The target is a DUF4232 domain-containing protein from Actinosynnema.

Target sequence: MSSPRTTTGRALATAAAAAVALGTATAGTASAEALPECGADRLTARVDEVPWAPEPGVRLFAFGVDRTFGPACAIVGGELRDVRFHAGDGSVLDVPLTSSAQPPHEVIERDPAQAFLSAFDTGAGPYPAVTVSFTMPALDVRLTVPWPSALHGPVRLGALKGQAG

Starting binder: MDEELEKKMKSIFKRVEKVTGKYDTEDLLKKAKKLFKKAIEKDGNEEDGEIVLYALMDYFENKLKDAQ

Folding the sequences together gives this model.
Amino acid sequence: MSSPRTTTGRALATAAAAAVALGTATAGTASAEALPECGADRLTARVDEVPWAPEPGVRLFAFGVDRTFGPACAIVGGELRDVRFHAGDGSVLDVPLTSSAQPPHEVIERDPAQAFLSAFDTGAGPYPAVTVSFTMPALDVRLTVPWPSALHGPVRLGALKGQAG
Amino acid sequence: MDEELEKKMKSIFKRVEKVTGKYDTEDLLKKAKKLFKKAIEKDGNEEDGEIVLYALMDYFENKLKDAQ
């Protein structure tokens, strides 16, 4: 039995607040339990060229990242890091790249997570890119995917984000 | 095509036209709708059509940022 009830009148108010904090971990607190971020074995990625040139000398590419079948995990958006284009022999091509991303680390609810690259043919290239590699924004997961077509530069790459916003 | 997505595109194209003076909003909308239809016809998937629209919006939003 708890201590004297008169004294516990104040302690009950304090204990009730503490008990509410301890005992209110219900289904409502499921939002506080973050899913683990998807490791490399839970992600698949691809790059597709968008089949429209918005202006002469500009080509658009869509980076897509999807979750594979498996236990629930989160994709966190933001700046794709350490982006490198590779030739057929694996060597890194010196493609001038800028990021237009700010690093908002937001959970992306629906597949695909997407980032868009603009390639500007202003005299840099063509580069014989065969693949592109990059690190996910929040987790040190590195992905390598085929590059779909000829590449000129410089290039600008936006943030990985969800398409609902 | 999603009506909310179309409204969002139109808003972006109007702002780009006003700020840059280089584009016709109705022409951009016609091109976007045509590309959306072509993407769906090729793959039969509305999601692939939407990717084209998202890419166009991202490009023109970046153009607005550059013009500021």

All structures and binding outcomes here are a model's predictions, and none was measured.

## Round 1: A55L and L56E

Both mutations fell in the binder's third helix, where A55 rested against target V50 and F116, and L56 against target W52. The variant was a poorer predicted binder. L55 reached target W52 instead of V50, and E56 stayed beside W52, but the pose shifted and binder Y54 and D58 came off target F116. Extra bulk and a charge may both fit badly on this hydrophobic surface.

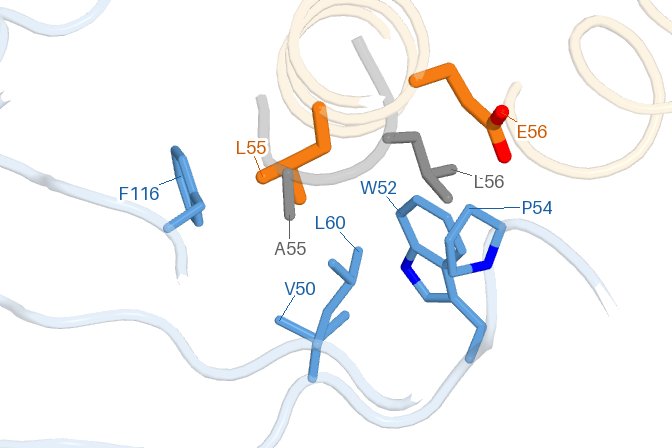
A55L and L56E near target V50, W52 and F116, with old side chains gray, new ones orange and target residues blue. Only one of the repeated predictions is pictured each time, with dashes for its possible hydrogen bonds; the text counts only contacts that most of the models share.

## Round 2: L35N

L35, in the second helix, lay against target W52. With asparagine there, the design was predicted to bind more tightly and became the parent. N35 kept that contact, while binder K31 reached W52 and binder V52 reached target V50 and P51. The smaller, polar side chain may have let its neighbors settle closer.

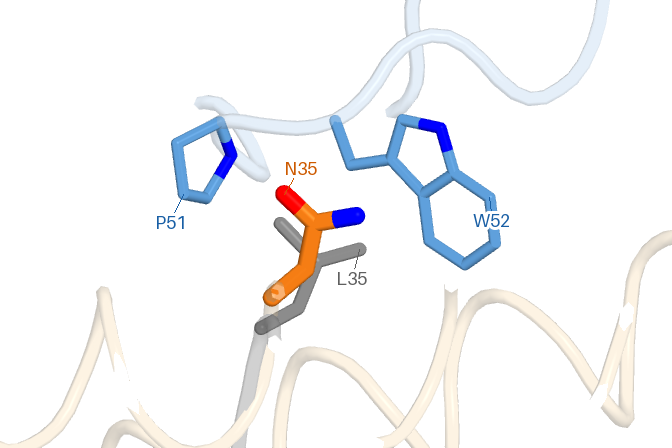
L35N beside target P51 and W52.

## Round 3: A32P

A32, also in the second helix, only grazed target W52. Proline was predicted to weaken binding greatly. It made fuller contact with W52, but proline lacks a backbone NH and probably disrupted the helix.

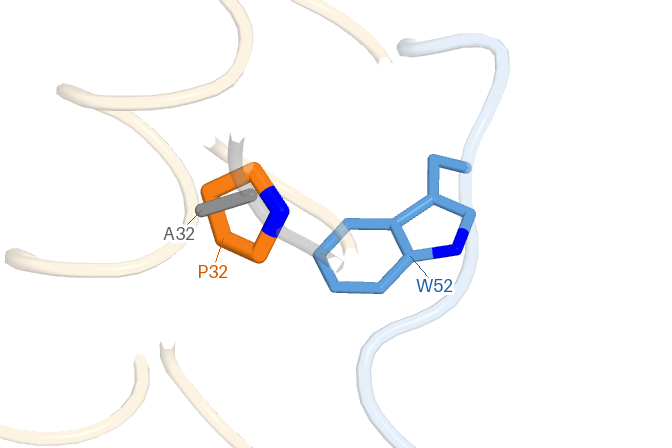
A32P beside target W52.

## Round 4: A32I

The same alanine, at the fringe of target W52, became isoleucine. This variant was less likely to bind, by the model. I32 also leaned on W52, so the contacts do not explain the loss. Together with proline, it suggests the site prefers a small residue that forms helices readily.

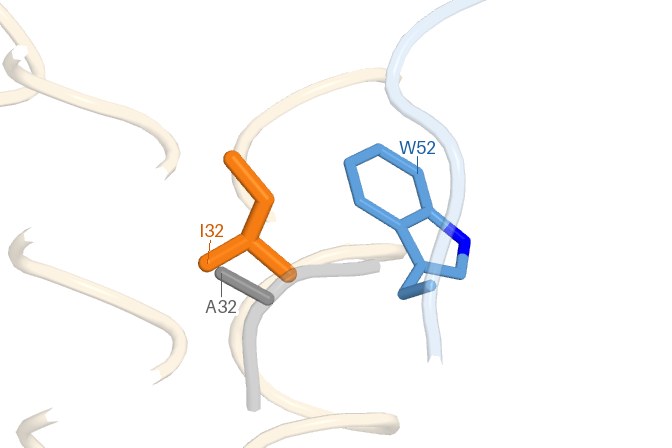
A32I beside target W52.

## Round 5: N35Y and K65E

N35 touched target W52, while K65, late in the third helix, had no lasting contact with the target. The pair was predicted to strengthen binding and was carried forward.

Y35 lay against W52 and hydrogen-bonded to the backbone of target A53. E65 formed a salt bridge with target R156 and a hydrogen bond to the backbone of target A101. Binder K31 also found the backbone of target P54. Either mutation could have helped: tyrosine offers a ring with a polar tip, and glutamate complements an arginine that lysine would repel.

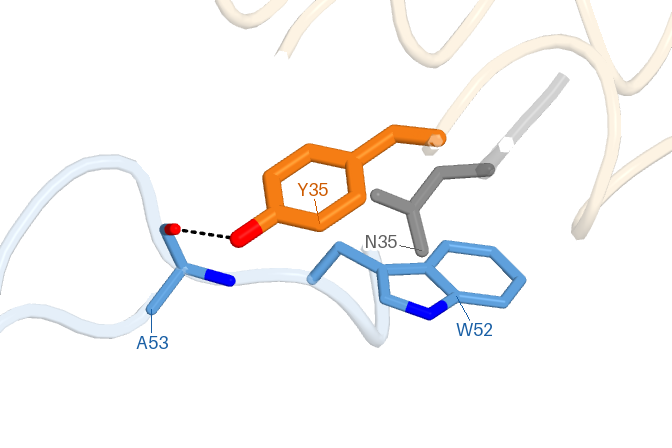
N35Y beside target W52 and A53.

## Round 6: Y59V

Y59, in the third helix, spread across target P54, E55, V58, L60, S118 and F120, and hydrogen-bonded to E55. Valine made a much poorer predicted binder. It reached only L60, and the binder's K31 lost its backbone hydrogen bond. Valine is probably too short to span this patch, and its side chain cannot hydrogen-bond.

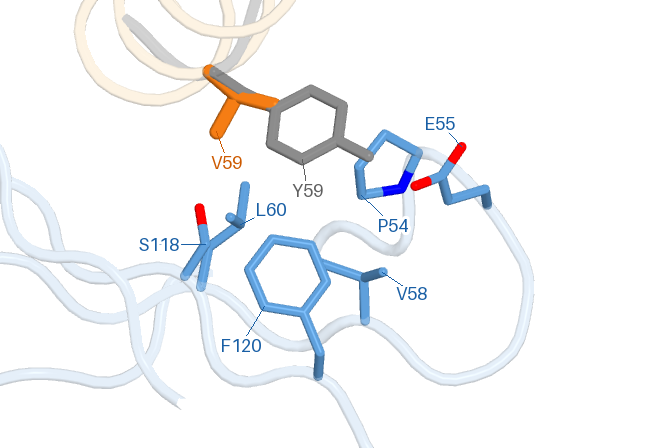
Y59V among target P54, E55, V58, L60, S118 and F120.

## Round 7: Y23N and Y54L

Y23, in a binder loop, touched and hydrogen-bonded to target E55. Y54, in the third helix, covered target F116, Q163 and A164. The variant was predicted to bind far more weakly. N23 fell out of contact, L54 kept only F116, and binder K31 and Y35 lost their bonds to the target backbone. Shortening both tyrosines probably gave up too much reach, though their shares cannot be separated.

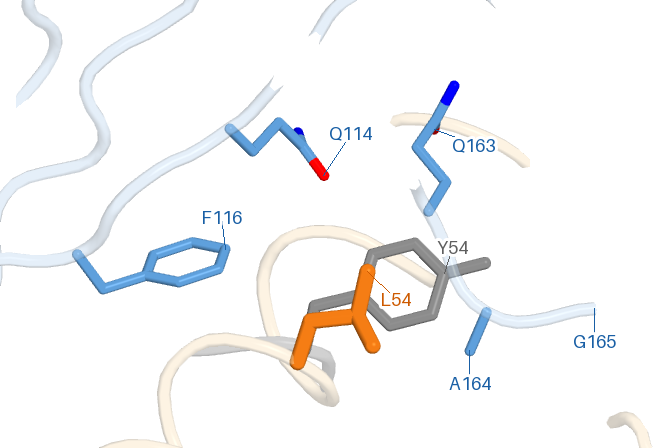
Y54L near target F116, Q163 and A164.

## Round 8: A55T, L56K and E61D

In the parent, A55 touched target V50 and F116, L56 touched target P54, and E61 formed a salt bridge with target K161. The model made this triple mutant much less likely to bind. T55 met target W52, L60 and F116, K56 lay against W52, and the shorter D61 lost the bridge. As in round 1, enlarging 55 while charging 56 may have disturbed the fit, but the missing bridge could also matter.

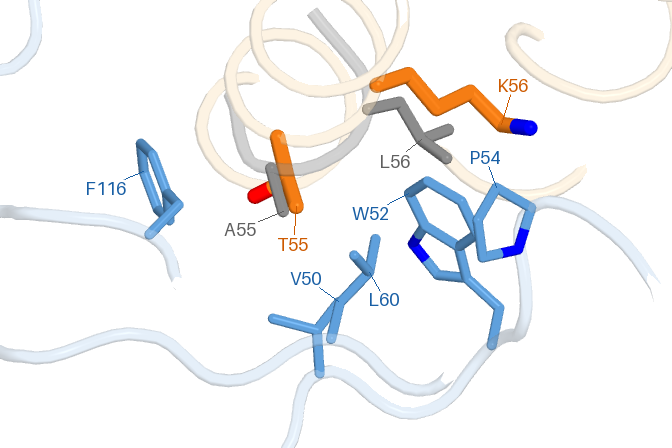
A55T and L56K near target V50, W52, P54, L60 and F116.

## Round 9: Y23W, Y54H and Y59H

These tyrosines contacted target E55 (Y23), the area around target F116 (Y54), and the patch from target P54 to F120 (Y59). Predicted binding was essentially unchanged, and the parent stayed.

W23 touched E55 without a hydrogen bond, and H54 kept target F116 and Q163. H59 covered much of the old patch and hydrogen-bonded to target E55 and S118. Unlike valine, a polar ring seems able to do the job at 59, although gains and losses may have canceled.

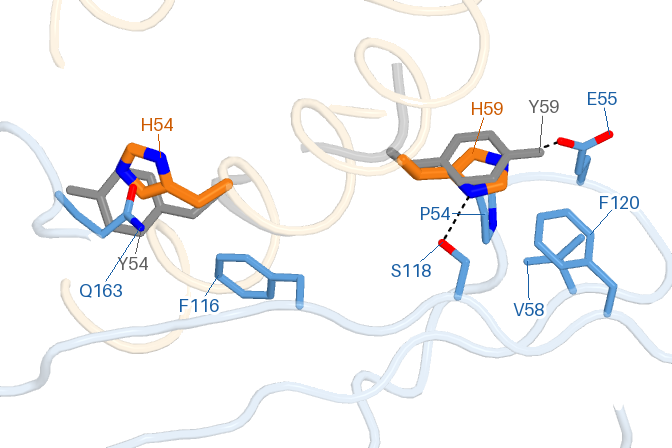
Y59H and Y54H near target E55, F116, S118, F120 and Q163.

## Round 10: I51W and D58I

I51, in the third helix, brushed target A62, Q114 and F116. D58 lay on F116 and paired with target K161. Together the mutations were predicted to weaken binding. W51 contacted target V50 and A62 and hydrogen-bonded to Q114, while I58 kept F116 but could not form the salt bridge. The lost charge pair or tryptophan's bulk may have outweighed the new contacts.

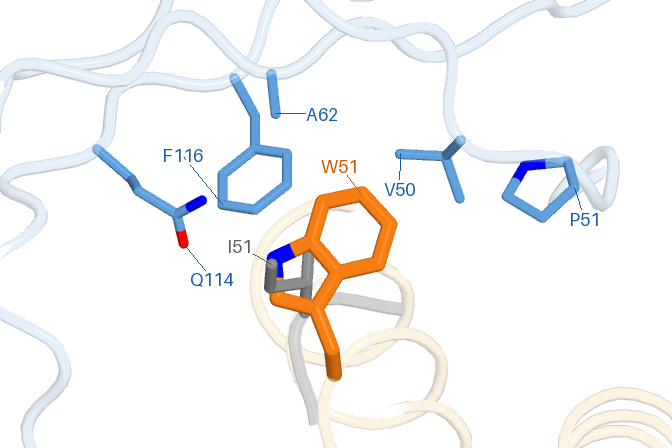
I51W near target V50, A62, Q114 and F116.

## Round 11: K38I

K38, in the second helix, rested against target W52. The isoleucine variant was a poorer predicted binder. I38 no longer held the target, and binder K31 and Y35 lost their backbone hydrogen bonds. Lysine's long, flexible chain probably reached the ring in a way that branched isoleucine could not.

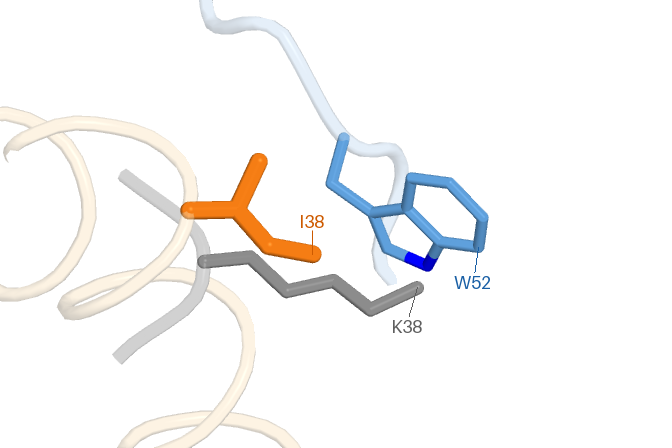
K38I near target W52.

## Round 12: A39D

Neighboring A39 also touched target W52. With aspartate, the design was predicted to bind more weakly. D39 only skimmed target P51, binder K38 left W52, and the same K31 and Y35 bonds disappeared. A larger, charged group probably fits poorly beside these nonpolar rings.

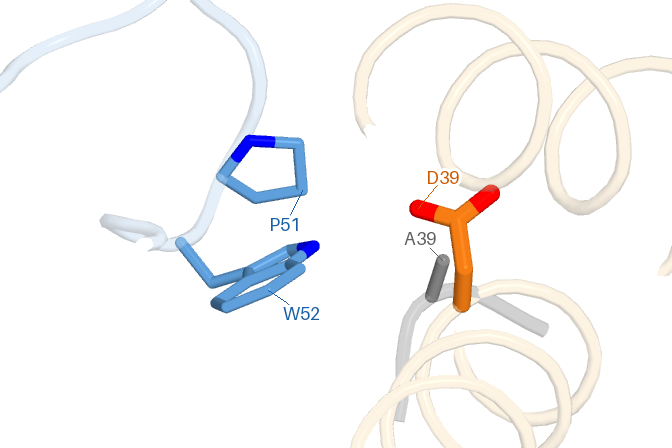
A39D near target P51 and W52.

## Round 13: K8Q, Y35F and D66S

K8, in the first helix, grazed target A164. Y35 touched target W52 and bonded to the A53 backbone, and D66 paired with target R156. The combination was less likely to bind, by the model. Q8 remained marginal, F35 kept W52 without the hydrogen bond, and S66 lost its salt bridge. Either missing polar link could account for the drop.

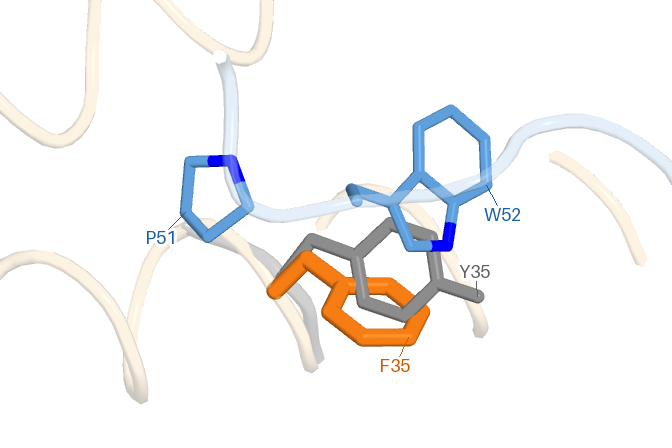
Y35F near target P51 and W52, with the old binder laid onto the new pose.

## Round 14: E50R, I51F and Y54S

Along the third helix, E50 had no persistent target contact, I51 brushed target A62, Q114 and F116, and Y54 covered target F116, Q163 and A164. The result was a better predicted binder and became the parent.

R50 lay along target Q163 and G165, and F51 settled against target V50, A62, Q114 and F116. S54 kept F116 and hydrogen-bonded to the A164 backbone. Binder A55 and L56 gained contact with target W52, while K38 and A39 lost it. Shrinking 54 may have made room for the other two, but none was tested alone.

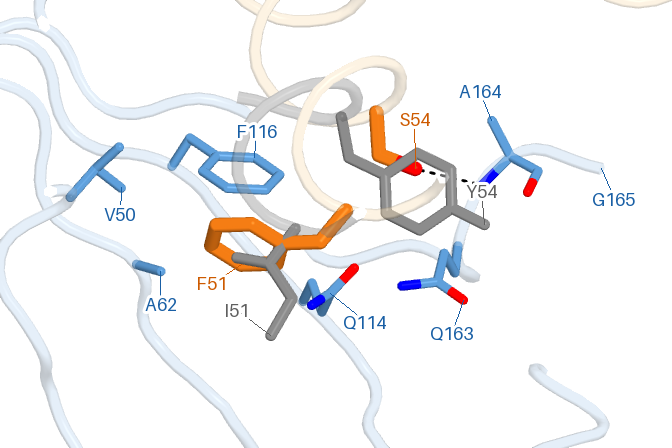
Y54S and I51F near target V50, A62, Q114, F116 and A164.

## Round 15: K8Q and A39F

Neither K8 nor A39 was in regular contact with the target in the new parent. Mutating both was predicted to weaken binding sharply. Q8 grazed target G165 and F39 grazed target P51, while binder K31 and Y35 lost their backbone hydrogen bonds. The large ring may have displaced the second helix.

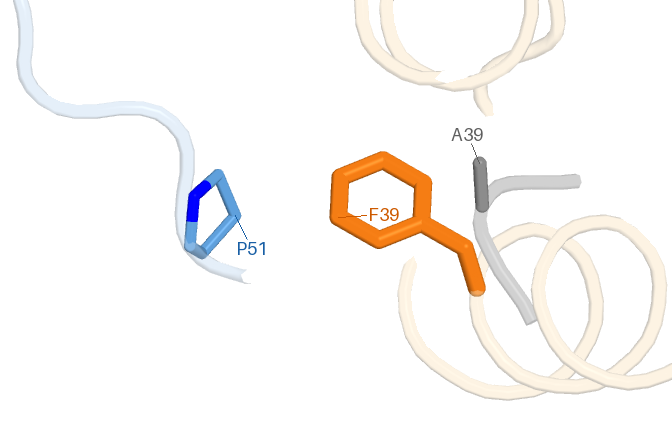
A39F near target P51.

## Round 16: Y35F

This mutation removed only the hydroxyl of Y35, which lay on target W52 and bonded to the backbone of target A53. The variant was far less likely to bind, by the model. It could not be placed reliably on the target, so its contacts are unknown. The hydroxyl probably helps anchor this parent's second helix.

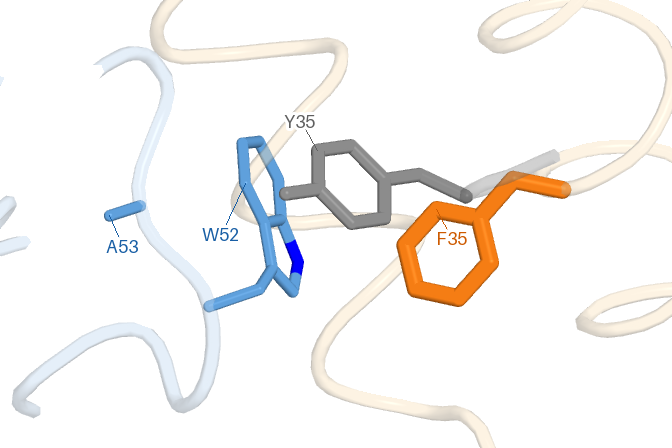
Y35F near target W52 and A53, with the variant laid onto the earlier design's pose.

## Round 17: K8Q, A39F and D58S

K8 and A39 sat off the interface, whereas D58 touched target F116 and formed a salt bridge with target K161. The variant was a far poorer predicted binder. Q8 skimmed target G165, F39 met target P51 and W52, and S58 kept only F116. Losing the bridge may have hurt, but the other two mutations had already caused a large drop in round 15.

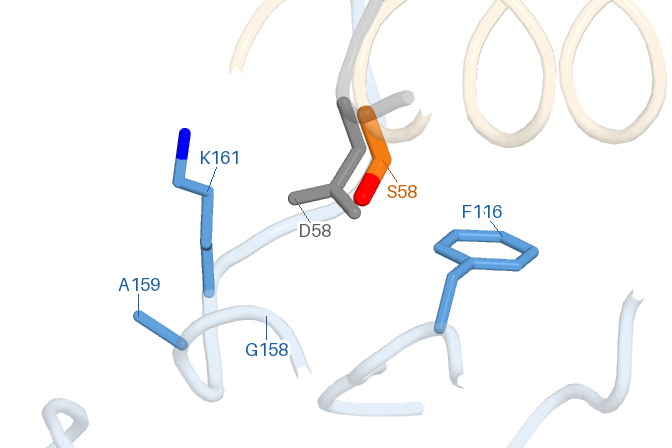
D58S near target F116 and K161.

## Round 18: A39F

Here A39, which made no consistent target contact, was mutated alone. The design was predicted to bind much more weakly. F39 touched target W52, but binder K31 and Y35 lost their backbone hydrogen bonds and R50 left target G165. A39F alone could therefore explain the drops in rounds 15 and 17. As with aspartate, outgrowing alanine seems to unsettle the surrounding contacts.

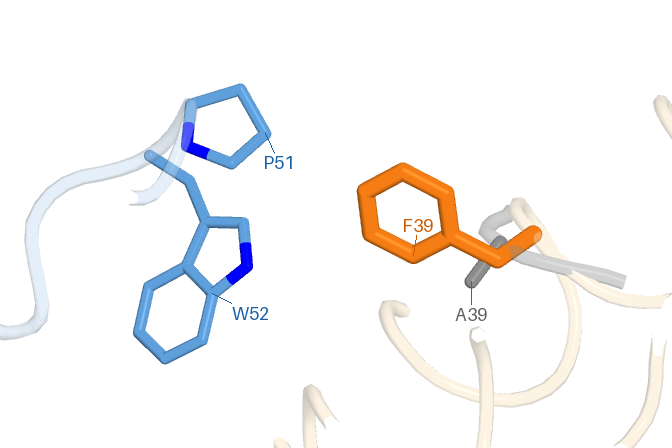
A39F near target P51 and W52, with the old binder laid onto the new pose.

## What the predictions favor

The best design came from round 14 and carried L35Y, E50R, I51F, Y54S and K65E. It was a far better predicted binder than the start, with a confidently modelled interface.

Final binder: MDEELEKKMKSIFKRVEKVTGKYDTEDLLKKAKKYFKKAIEKDGNEEDGRFVLSALMDYFENKLEDAQ

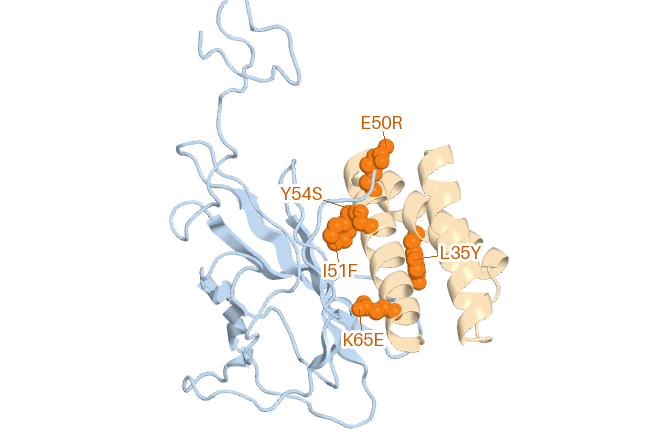
The final complex, with the target pale blue, the binder pale orange and side chains that differ from the start as orange spheres.

The predictions favor a third helix that covers target W52 and F116 with nonpolar side chains, using binder F51, V52, A55 and L56. Binder R50 and S54, which arrived together with F51, engage the target's C-terminal tail.

The target loop from W52 to E55 wants polar contacts as well. The clearest preferences are for tyrosine, with its hydroxyl, at binder position 35 and a hydrogen-bonding ring at 59. Binder K31 bonds to this loop's backbone, while Y23 and K63 hold target E55.

Acidic residues complement the target's basic ones, with binder D58 and E61 facing K161, and E65 and D66 facing R156. Their individual contributions were never isolated.

The predictions argue against proline or isoleucine at binder position 32, bulk or negative charge at 39, a short aliphatic residue at 59, and enlarging 55 while charging 56. Extra contact with target W52 was not enough by itself, and many poorer designs had lost the hydrogen bonds to the backbone beside it.